This report follows a nanobody (VHH) of 113 residues as mutations are tried against a DUF5615 family PIN-like protein from Actinomycetota. PIN domains are typically nucleases, and the sequence used here may be only one domain of the full protein. Every structure and every outcome below is inferred by computation; nothing has been measured.

Target sequence: MRLFIDEHYPLEIARELRERDHDVASAIERDDLASSDDSFIFDRLQAERRAIMTNNHRDWRPLCADAIQAGEDHYGLILTADRTLARTRSNIRRFVELLDALFAANPAEDALVNHERWLP

The site combines helical residues (L11, R15, A27, I28, E29, D31, A34, R89) with loop residues (E7, H8, P10, R30, S35, S36, D37, D82, R87, T88). It is strongly charged, with arginines and acids set around a small greasy patch at L11 and I28.

Starting binder sequence: DVQLQASGGGSVQAGGSLRLSCVASQNISTFFELGWYRQVPGSQRERVALIADDDTFYAGSVEGRFTISRDNAKNSIYLQMNNLKPEDSAVYYCRAIDSGDYWGQGTQVTVSS

Backbone model:
Amino acid sequence: MRLFIDEHYPLEIARELRERDHDVASAIERDDLASSDDSFIFDRLQAERRAIMTNNHRDWRPLCADAIQAGEDHYGLILTADRTLARTRSNIRRFVELLDALFAANPAEDALVNHERWLP
Amino acid sequence: DVQLQASGGGSVQAGGSLRLSCVASQNISTFFELGWYRQVPGSQRERVALIADDDTFYAGSVEGRFTISRDNAKNSIYLQMNNLKPEDSAVYYCRAIDSGDYWGQGTQVTVSS
């Protein structure tokens, strides 16, 4: 599994996961994506075979659905909601532990292909 | 509700300097990211500079010329812009991000040849 985390999560989540040898990119660190719309970002992440973690299912579900309708794949949509897993600095460790376990259960690049799942 | 007030824009000749300021209505130490963006009419907003977890990130076109900084005691974010070029002319917006997303109203920078 390869992961992309949107800019509405603390950067430290991606850094700690990389220290555990996971392939994680953060929107914060991606200057090449920083000024782009969601469609462009989605196409780039699809080419990189990355699952996408976001709380914004309203914007990302349609892009995933469009890819499937066009006979293409997406590499997973991982959703969070603040009510169950708040995006706060105090929750960084909890995010890292949940995602570390997800990486361990899904080692293949295509493990989450065309799947949507929620954290926790 | 978070409000951001950007200021310090103006007109300057190429090679000159400006310092932009952005004052937040609340404590800025709690945000994940603090940044400056710019927009030329008809284009998307472009990320110029960002602070996250005490690290800074710059667009390649401004690296070495612009410096982002913050003063937590003043709830303020700054952009020092040196060696300004005509292509730096834009409206500059400050942005603060936590689980929410907050934008300043912008300040115009105009660089003449």
């Amino acid at each position: 599994m390869r992961l992309f985390i949107d800019e509405h999560y603390p950067l430290e989540i991606a850094r700690e996961l990389r220290e555990r040898d996971h392939d994680v990119a953060s929107a914060i660190e991606r200057d090449d994506l920083a000024s782009s719309d969601d469609s462009f970002i989605f196409d780039r992440l699809q080419a990189e075979r990355r699952a996408i973690m976001t709380n914004n299912h309203r914007d990302w579900r349609p892009l995933c659905a469009d890819a499937i309708q066009a006979g293409e794949d997406h590499y997973g949509l991982i959703l969070t909601a603040d009510r169950t897993l708040a995006r706060t600095r105090s929750n960084i460790r909890r995010f890292v532990e949940l995602l570390d376990a997800l990486f361990a259960a899904n080692p293949a690049e295509d493990a989450l292909v065309n799947h949507e799942r929620w954290l926790p | 509700d978070v409000q951001l007030q950007a200021s310090g824009g103006g007109s300057v000749q190429a090679g000159g300097s400006l310092r932009l300021s952005c004052v937040a209505s609340q404590n800025i130490s709690t945000f994940f990211e603090l940044g400056w963006y710019r927009q030329v009419p008809g284009s998307q907003r472009e990320r110029v500079a960002l602070i996250a977890d005490d690290d800074t990130f710059y667009a390649g076109s401004v690296e070495g010329r612009f410096t982002i900084s913050r003063d937590n005691a003043k709830n303020s974010i700054y952009l020092q812009m040196n060696n300004l070029k005509p292509e730096d002319s834009a409206v500059y917006y400050c942005r603060a991000i936590d689980s929410g997303d907050y934008w300043g109203q912008g300040t115009q920078v105009t660089v003449s040849s």

Binder residues are numbered sequentially along the chain. In the starting model, CDR1 places F32 against H8, Y9, P10, R87, T88 and R89 of the target, and E33 against E7 and I28. In CDR2, D53 and D55 form salt bridges with R89 and R15, while F57 covers L11, I28 and E29. Framework R47 pairs with D31. In CDR3, R95 pairs with E7, I97 touches E7 and H8, and S99 sits at R87. This design is the first current lead; a variant replaces it only if predicted to bind better.

## Trial 1: T30I/I97Y

T30I/I97Y against the target: a predicted improvement on the current lead, which it replaces. In CDR3, I97 touches E7 and H8; Y97 keeps H8 and adds a hydrogen bond to R87. In CDR1, residue 30 only grazes R89 before and after. Tyrosine's ability to hydrogen bond, which isoleucine's side chain lacks, is a likely contributor, but the two mutations are not separated.

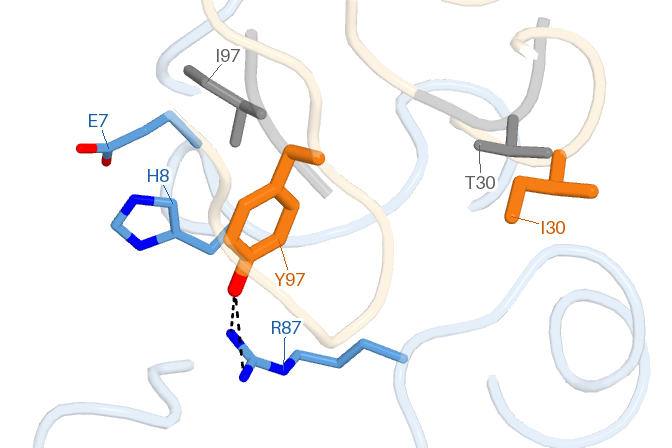
Close-up of T30I/I97Y, with the old side chains gray, the new ones orange, and target residues E7, H8 and R87 blue. Each close-up shows one of several predicted models, with close polar atoms joined by dashes; a bond that most other predictions lack is treated as absent in the text.

## Trial 2: A52S/Y97Q

The verdict on A52S/Y97Q is strongly reduced predicted binding, and the current lead stays. Q97 still touches H8 and hydrogen bonds to it, but the bond Y97 made to R87 is gone. In CDR2, A52 rests on L11 and I28, whereas S52 reaches only L11. Putting a polar group on this greasy patch may cost binding, as may losing the aromatic ring at 97; the pair leaves their shares open.

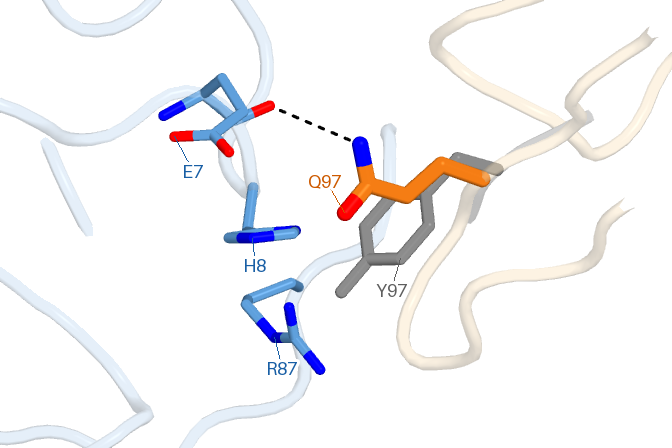
Close-up of Y97Q beside target residues E7, H8 and R87.

## Trial 3: Y97A/S99W

Computed Y97A/S99W versus the current lead: strongly negative for binding, so the lead is kept. Both positions are in CDR3. A97 has no lasting contact with the target, where Y97 met H8 and R87. W99 keeps a backbone hydrogen bond to R87 and spreads onto D82 and A86. The new tryptophan contacts apparently do not repay what is lost, plausibly because alanine is too small to replace tyrosine.

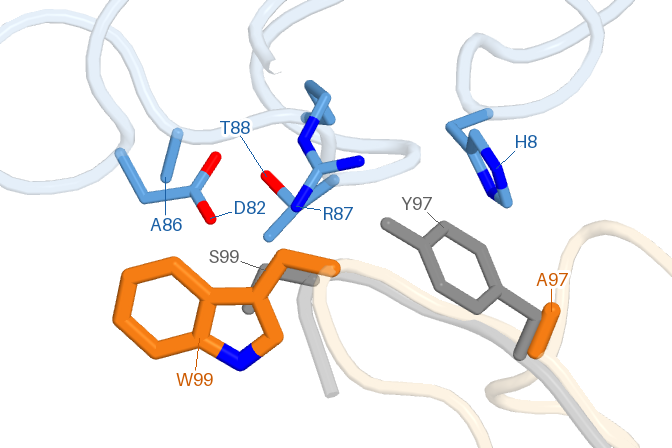
Close-up of Y97A/S99W, with target residues H8, D82, A86, R87 and T88.

## Trial 4: F32L/D53H

F32L/D53H against the target: a large predicted step back from the current lead, which stands. Before the change, F32 in CDR1 covers H8, Y9, P10 and R87, and D53 in CDR2 forms a salt bridge with R15 while lying near the like-charged E12. The variant's placement is too uncertain for its new contacts to be read. Losing the negative charge at 53, among target arginines, is a reasonable suspect, as is losing the ring at 32.

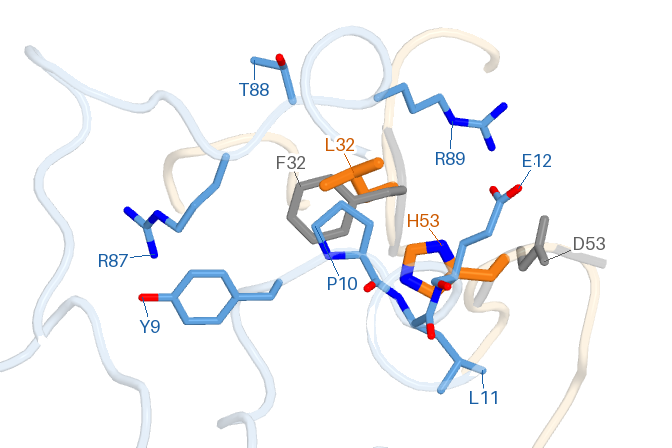
Close-up of F32L/D53H, laid onto the earlier design's pose, with target residues Y9, P10, L11, E12, R87, T88 and R89.

## Trial 5: A59S/S99L

The verdict on A59S/S99L is reduced predicted binding, and the current lead remains. At the edge of CDR2, residue 59 only brushes D31 in either form. In CDR3, S99 touches R87 and shares a backbone hydrogen bond with it; L99 turns to D82, A86 and T88 instead. A greasy side chain beside charged D82 and R87 is probably a poor match, though A59S could also contribute.

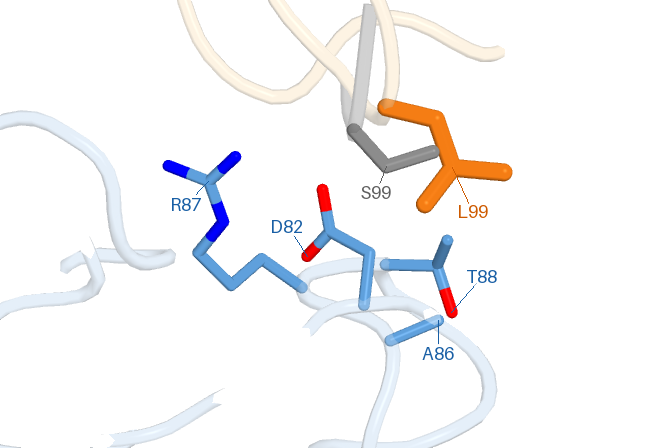
Close-up of S99L near target residues D82, A86, R87 and T88.

## Trial 6: S29E/F57D

Computed S29E/F57D versus the current lead: strongly negative for binding, and the lead is unchanged. S29 in CDR1 merely grazes R89, while F57 in CDR2 covers L11, I28 and E29. The variant has no reliable placement, so its contacts cannot be compared. Aspartate at 57 would swap a greasy ring for a negative charge near E29, a likely source of harm; the part played by S29E is unknown.

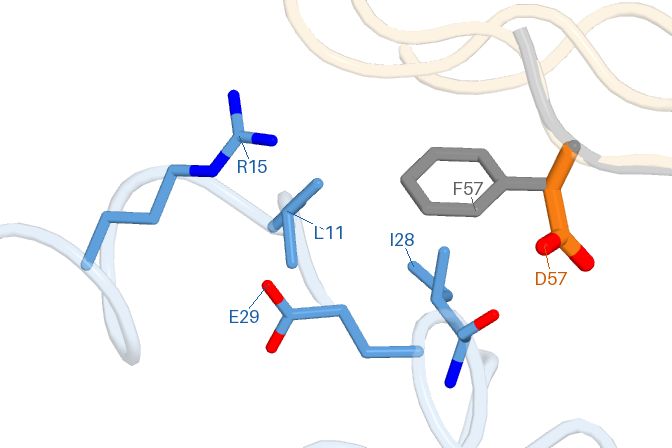
Close-up of F57D, laid onto the earlier design's pose, with target residues L11, R15, I28 and E29.

## Trial 7: E33N

E33N against the target: a predicted improvement on the current lead, and the new lead from here on. In CDR1, E33 touches I28; N33 instead uses its side chain to hydrogen bond to the backbone of E7. Elsewhere, R47 regains its salt bridge with D31, while F32 gives up H8. Because this mutation stands alone, the gain belongs to it. A neutral amide probably suits the neighborhood of acidic E7 better than a second negative charge.

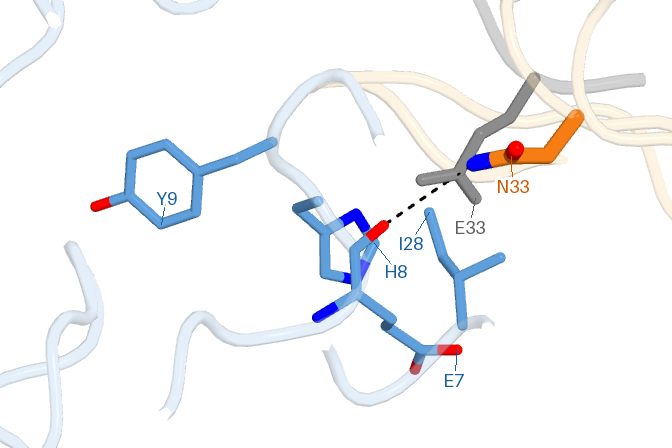
Close-up of E33N with target residues E7, H8, Y9 and I28.

## Trial 8: F32I/G100S

The verdict on F32I/G100S is reduced predicted binding, and the current lead holds. F32 spans Y9, P10, R87, T88 and R89; I32 reaches only P10 and R89. In CDR3, G100 grazes H8 and S100 has no lasting contact. The bond from Y97 to E7 also disappears. Isoleucine is greasy but lacks the broad, flat ring, which may explain the smaller footprint.

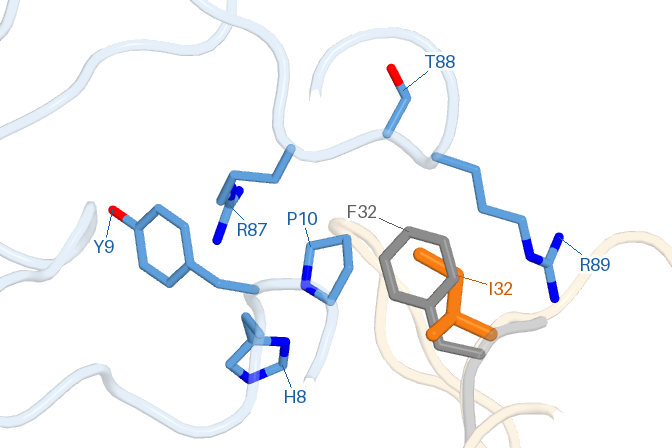
Close-up of F32I with target residues H8, Y9, P10, R87, T88 and R89.

## Trial 9: S29Y/F32V

Computed S29Y/F32V versus the current lead: strongly negative for binding, so the lead stays in place. Y29 gains a backbone hydrogen bond to R89, but V32 keeps only P10 and R89 from the wider surface held by F32. The hydrogen bonds from N33 and Y97 to E7 vanish too. Valine's small size is a likely handicap at 32, with any effect of S29Y mixed in.

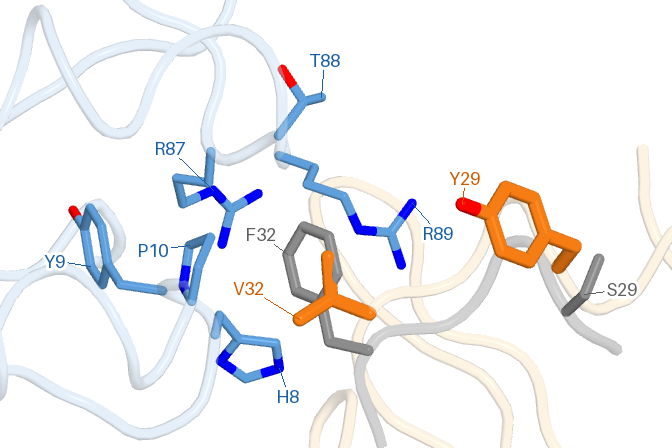
Close-up of S29Y/F32V with target residues H8, Y9, P10, R87, T88 and R89.

## Trial 10: F32W/D55E

F32W/D55E against the target: no predicted change of note from the current lead, which is retained. W32 keeps every contact of F32 and adds H8. In CDR2, E55 preserves the salt bridge of D55 with R15 but comes near the like-charged E29. N33 loses its bond to E7, while D101 gains one to H8. Both mutations conserve the key character of the original, aromatic at 32 and acidic at 55, which fits the flat result.

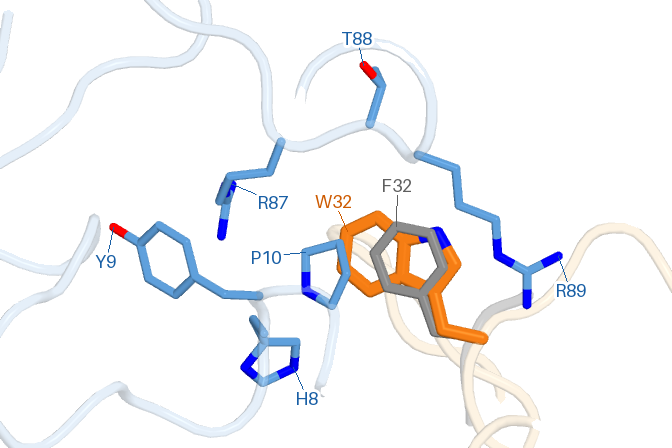
Close-up of F32W with target residues H8, Y9, P10, R87, T88 and R89.

## Trial 11: D101E

The verdict on D101E is reduced predicted binding, and the current lead stands. Near the end of CDR3, D101 rests against H8, whereas E101 only skims it. F32 picks up H8, but Y97 loses its hydrogen bond to E7 and R47 loses A34. The charge is the same, so the extra length of glutamate is the probable problem.

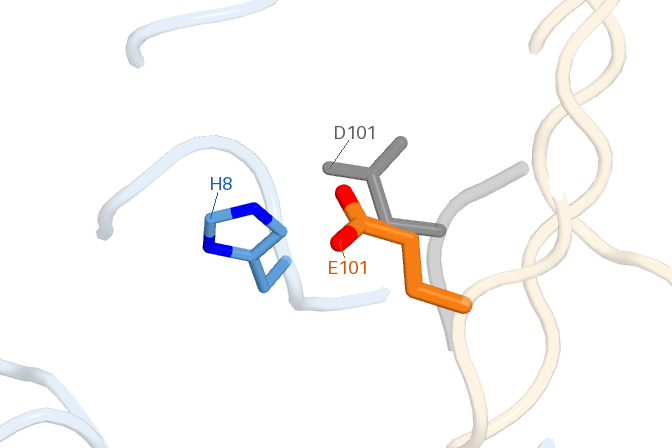
Close-up of D101E beside target residue H8.

## Trial 12: F32M/Y58G

Computed F32M/Y58G versus the current lead: negative for binding, and the lead carries on. M32 makes no lasting contact in place of the five residues F32 covers. Position 58 in CDR2 just brushes D31 in both forms. The side chains of N33 and Y97 also lose their bonds to E7. Methionine is greasy but not aromatic, which may be why it fails to hold the surface; Y58G remains a possible contributor.

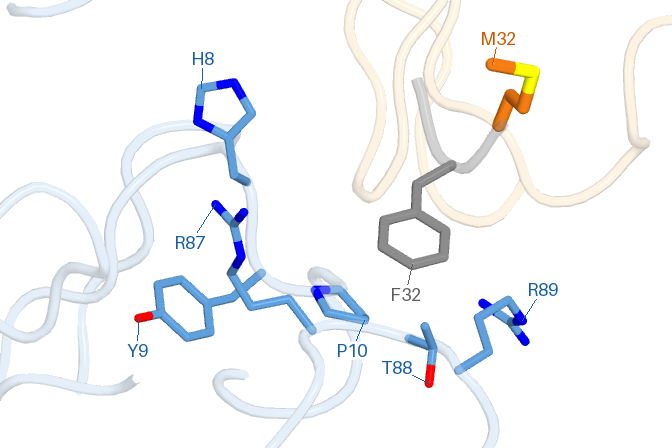
Close-up of F32M with target residues H8, Y9, P10, R87, T88 and R89.

## Trial 13: F31L/Y97K

F31L/Y97K against the target: roughly level with the current lead in prediction, so the lead is kept. F31 makes a backbone hydrogen bond to R89 that L31 lacks. Y97 touches E7 and H8 and bonds to E7; K97 retains H8 but lies near the like-charged R87. N33 now bonds to the backbone of Y9, and L50 and A52 gain greasy contacts. These gains may offset the losses, but the contacts do not settle it.

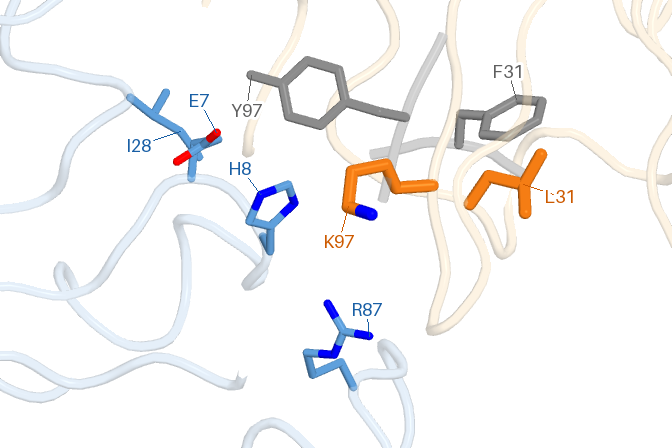
Close-up of F31L/Y97K with target residues E7, H8, I28 and R87.

## Trial 14: D98Y

The verdict on D98Y is reduced predicted binding, and the current lead remains. In CDR3, the backbone of D98 hydrogen bonds to H8; Y98 loses that bond and only skims H8 and R87. S99 also loses its contact with R87. The bulk of tyrosine may disturb this part of the loop.

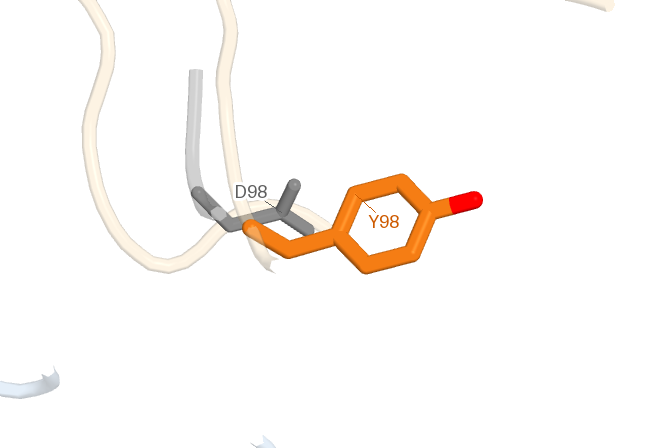
Close-up of D98Y, with no target residue near enough to be drawn.

## Trial 15: G100I

Computed G100I versus the current lead: about flat for binding, and the lead does not change. G100 grazes H8, and I100 has no lasting contact. N33 and D98 lose their hydrogen bonds to E7 and H8, while R95 and D101 each gain one to H8. The exchange looks balanced, consistent with a side chain that points at nothing on the target.

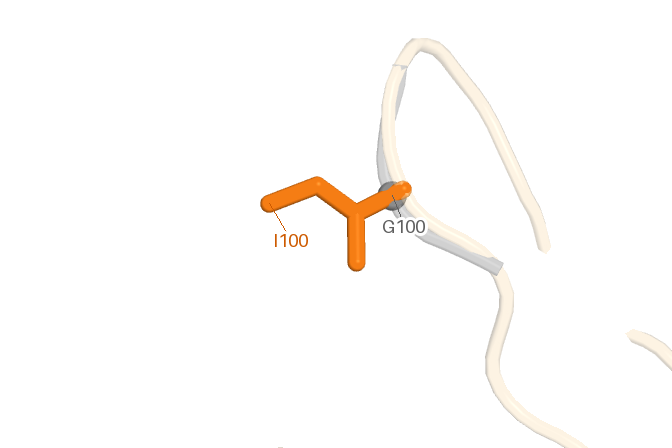
Close-up of G100I, with no target residue near enough to be drawn.

## Trial 16: Y58S/D101N

Y58S/D101N against the target: a large predicted regression from the current lead, which stays. S58 brushes D31 much as Y58 does. N101 no longer holds H8, and Y97 loses E7 while S99 loses R87. Asparagine is close to aspartate in size but uncharged, so the missing negative charge beside H8 may matter; Y58S clouds the reading.

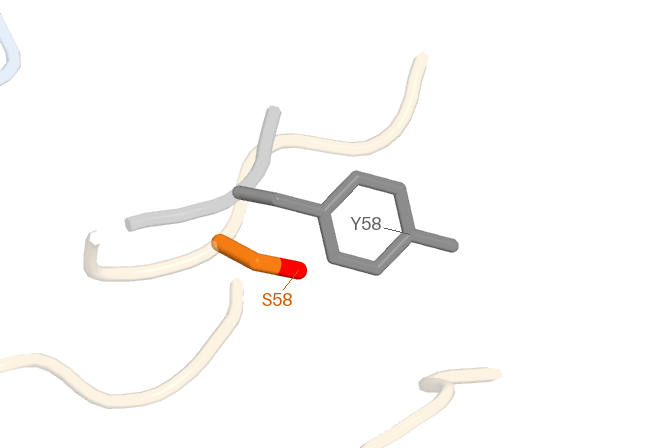
Close-up of Y58S, with no target residue near enough to be drawn.

## Trial 17: I30M/S99G

The verdict on I30M/S99G is strongly reduced predicted binding, and the current lead is kept. The backbone of I30 hydrogen bonds to R89, a contact M30 lacks. S99 sits against R87, while G99 only skims D82 and R87. D101 also comes away from H8. Glycine has no side chain to fill the space at 99, a plausible part of the loss.

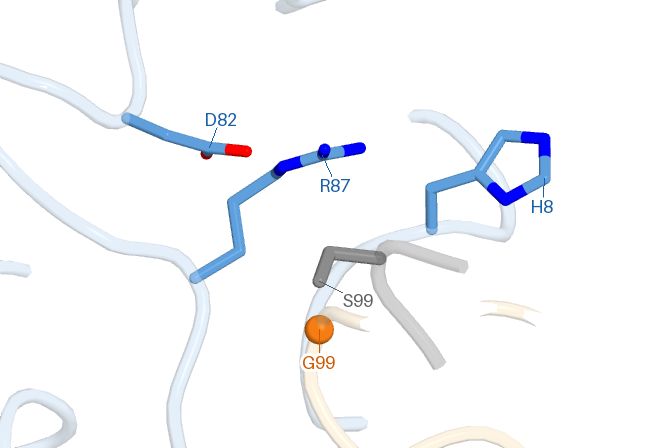
Close-up of S99G with target residues H8, D82 and R87.

## Trial 18: D53E/D98S

Computed D53E/D98S versus the current lead: positive for binding, and this variant becomes the lead. E53 keeps the salt bridge to R89 that D53 makes. S98 gives up the backbone hydrogen bond to H8 and only grazes it, while D101 gains a hydrogen bond to H8. Keeping the negative charge at 53 fits the arginine-rich setting, but the contacts do not show which mutation brings the gain.

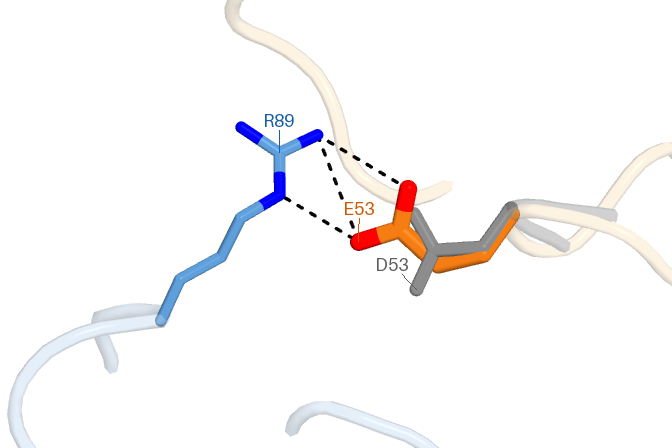
Close-up of D53E beside target residue R89.

## Overall best

The best design overall is the one from trial 18, carrying T30I, E33N, D53E, I97Y and D98S. It is predicted to bind far better than the starting design, though whether it binds in reality is unknown.

Final binder sequence: DVQLQASGGGSVQAGGSLRLSCVASQNISIFFNLGWYRQVPGSQRERVALIAEDDTFYAGSVEGRFTISRDNAKNSIYLQMNNLKPEDSAVYYCRAYSSGDYWGQGTQVTVSS

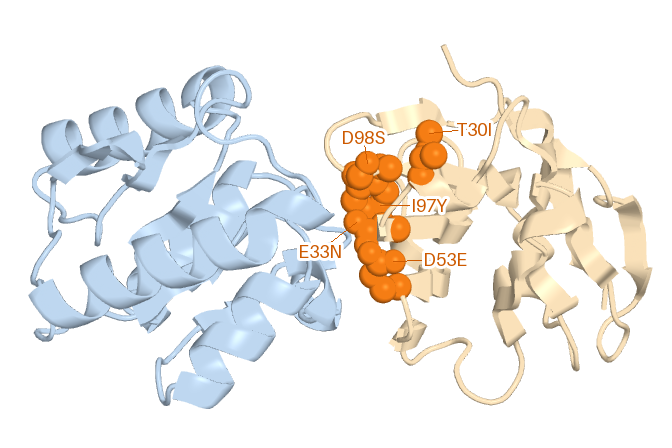
The whole final complex, with the target pale blue, the binder pale orange, and the side chains that differ from the start shown as orange spheres.

## What this target wants from a binder

The predictions favor an aromatic residue at position 32, lying over P10, R87, T88 and R89. Tryptophan holds level there, while leucine, isoleucine, valine and methionine all come with losses, though always alongside a second mutation. At 33, asparagine is favored over glutamate, the clearest single gain, through its bond to the backbone of E7.

In CDR2, acids at 53 and 55 suit R89 and R15, and either aspartate or glutamate appears workable. F57 covers the greasy patch, and a charge there looks risky. Framework R47, never varied, pairs with D31.

In CDR3, tyrosine at 97 serves E7 and H8 well. Lysine is tolerated in one pairing, while alanine and glutamine accompany large losses. Serine is the safest choice at 99, since tryptophan, leucine and glycine all appear in weaker variants. Aspartate is preferred at 101: glutamate alone is worse, and asparagine does badly in a pair. At 98, tyrosine is best avoided, while serine is acceptable. Position 100 tolerates isoleucine and offers little to gain.

Overall, the predictions favor matching the target's arginines with acids and its acids with arginine or neutral hydrogen-bonding groups, keeping broad rings where they already cover the surface, and avoiding greasy bulk beside R87.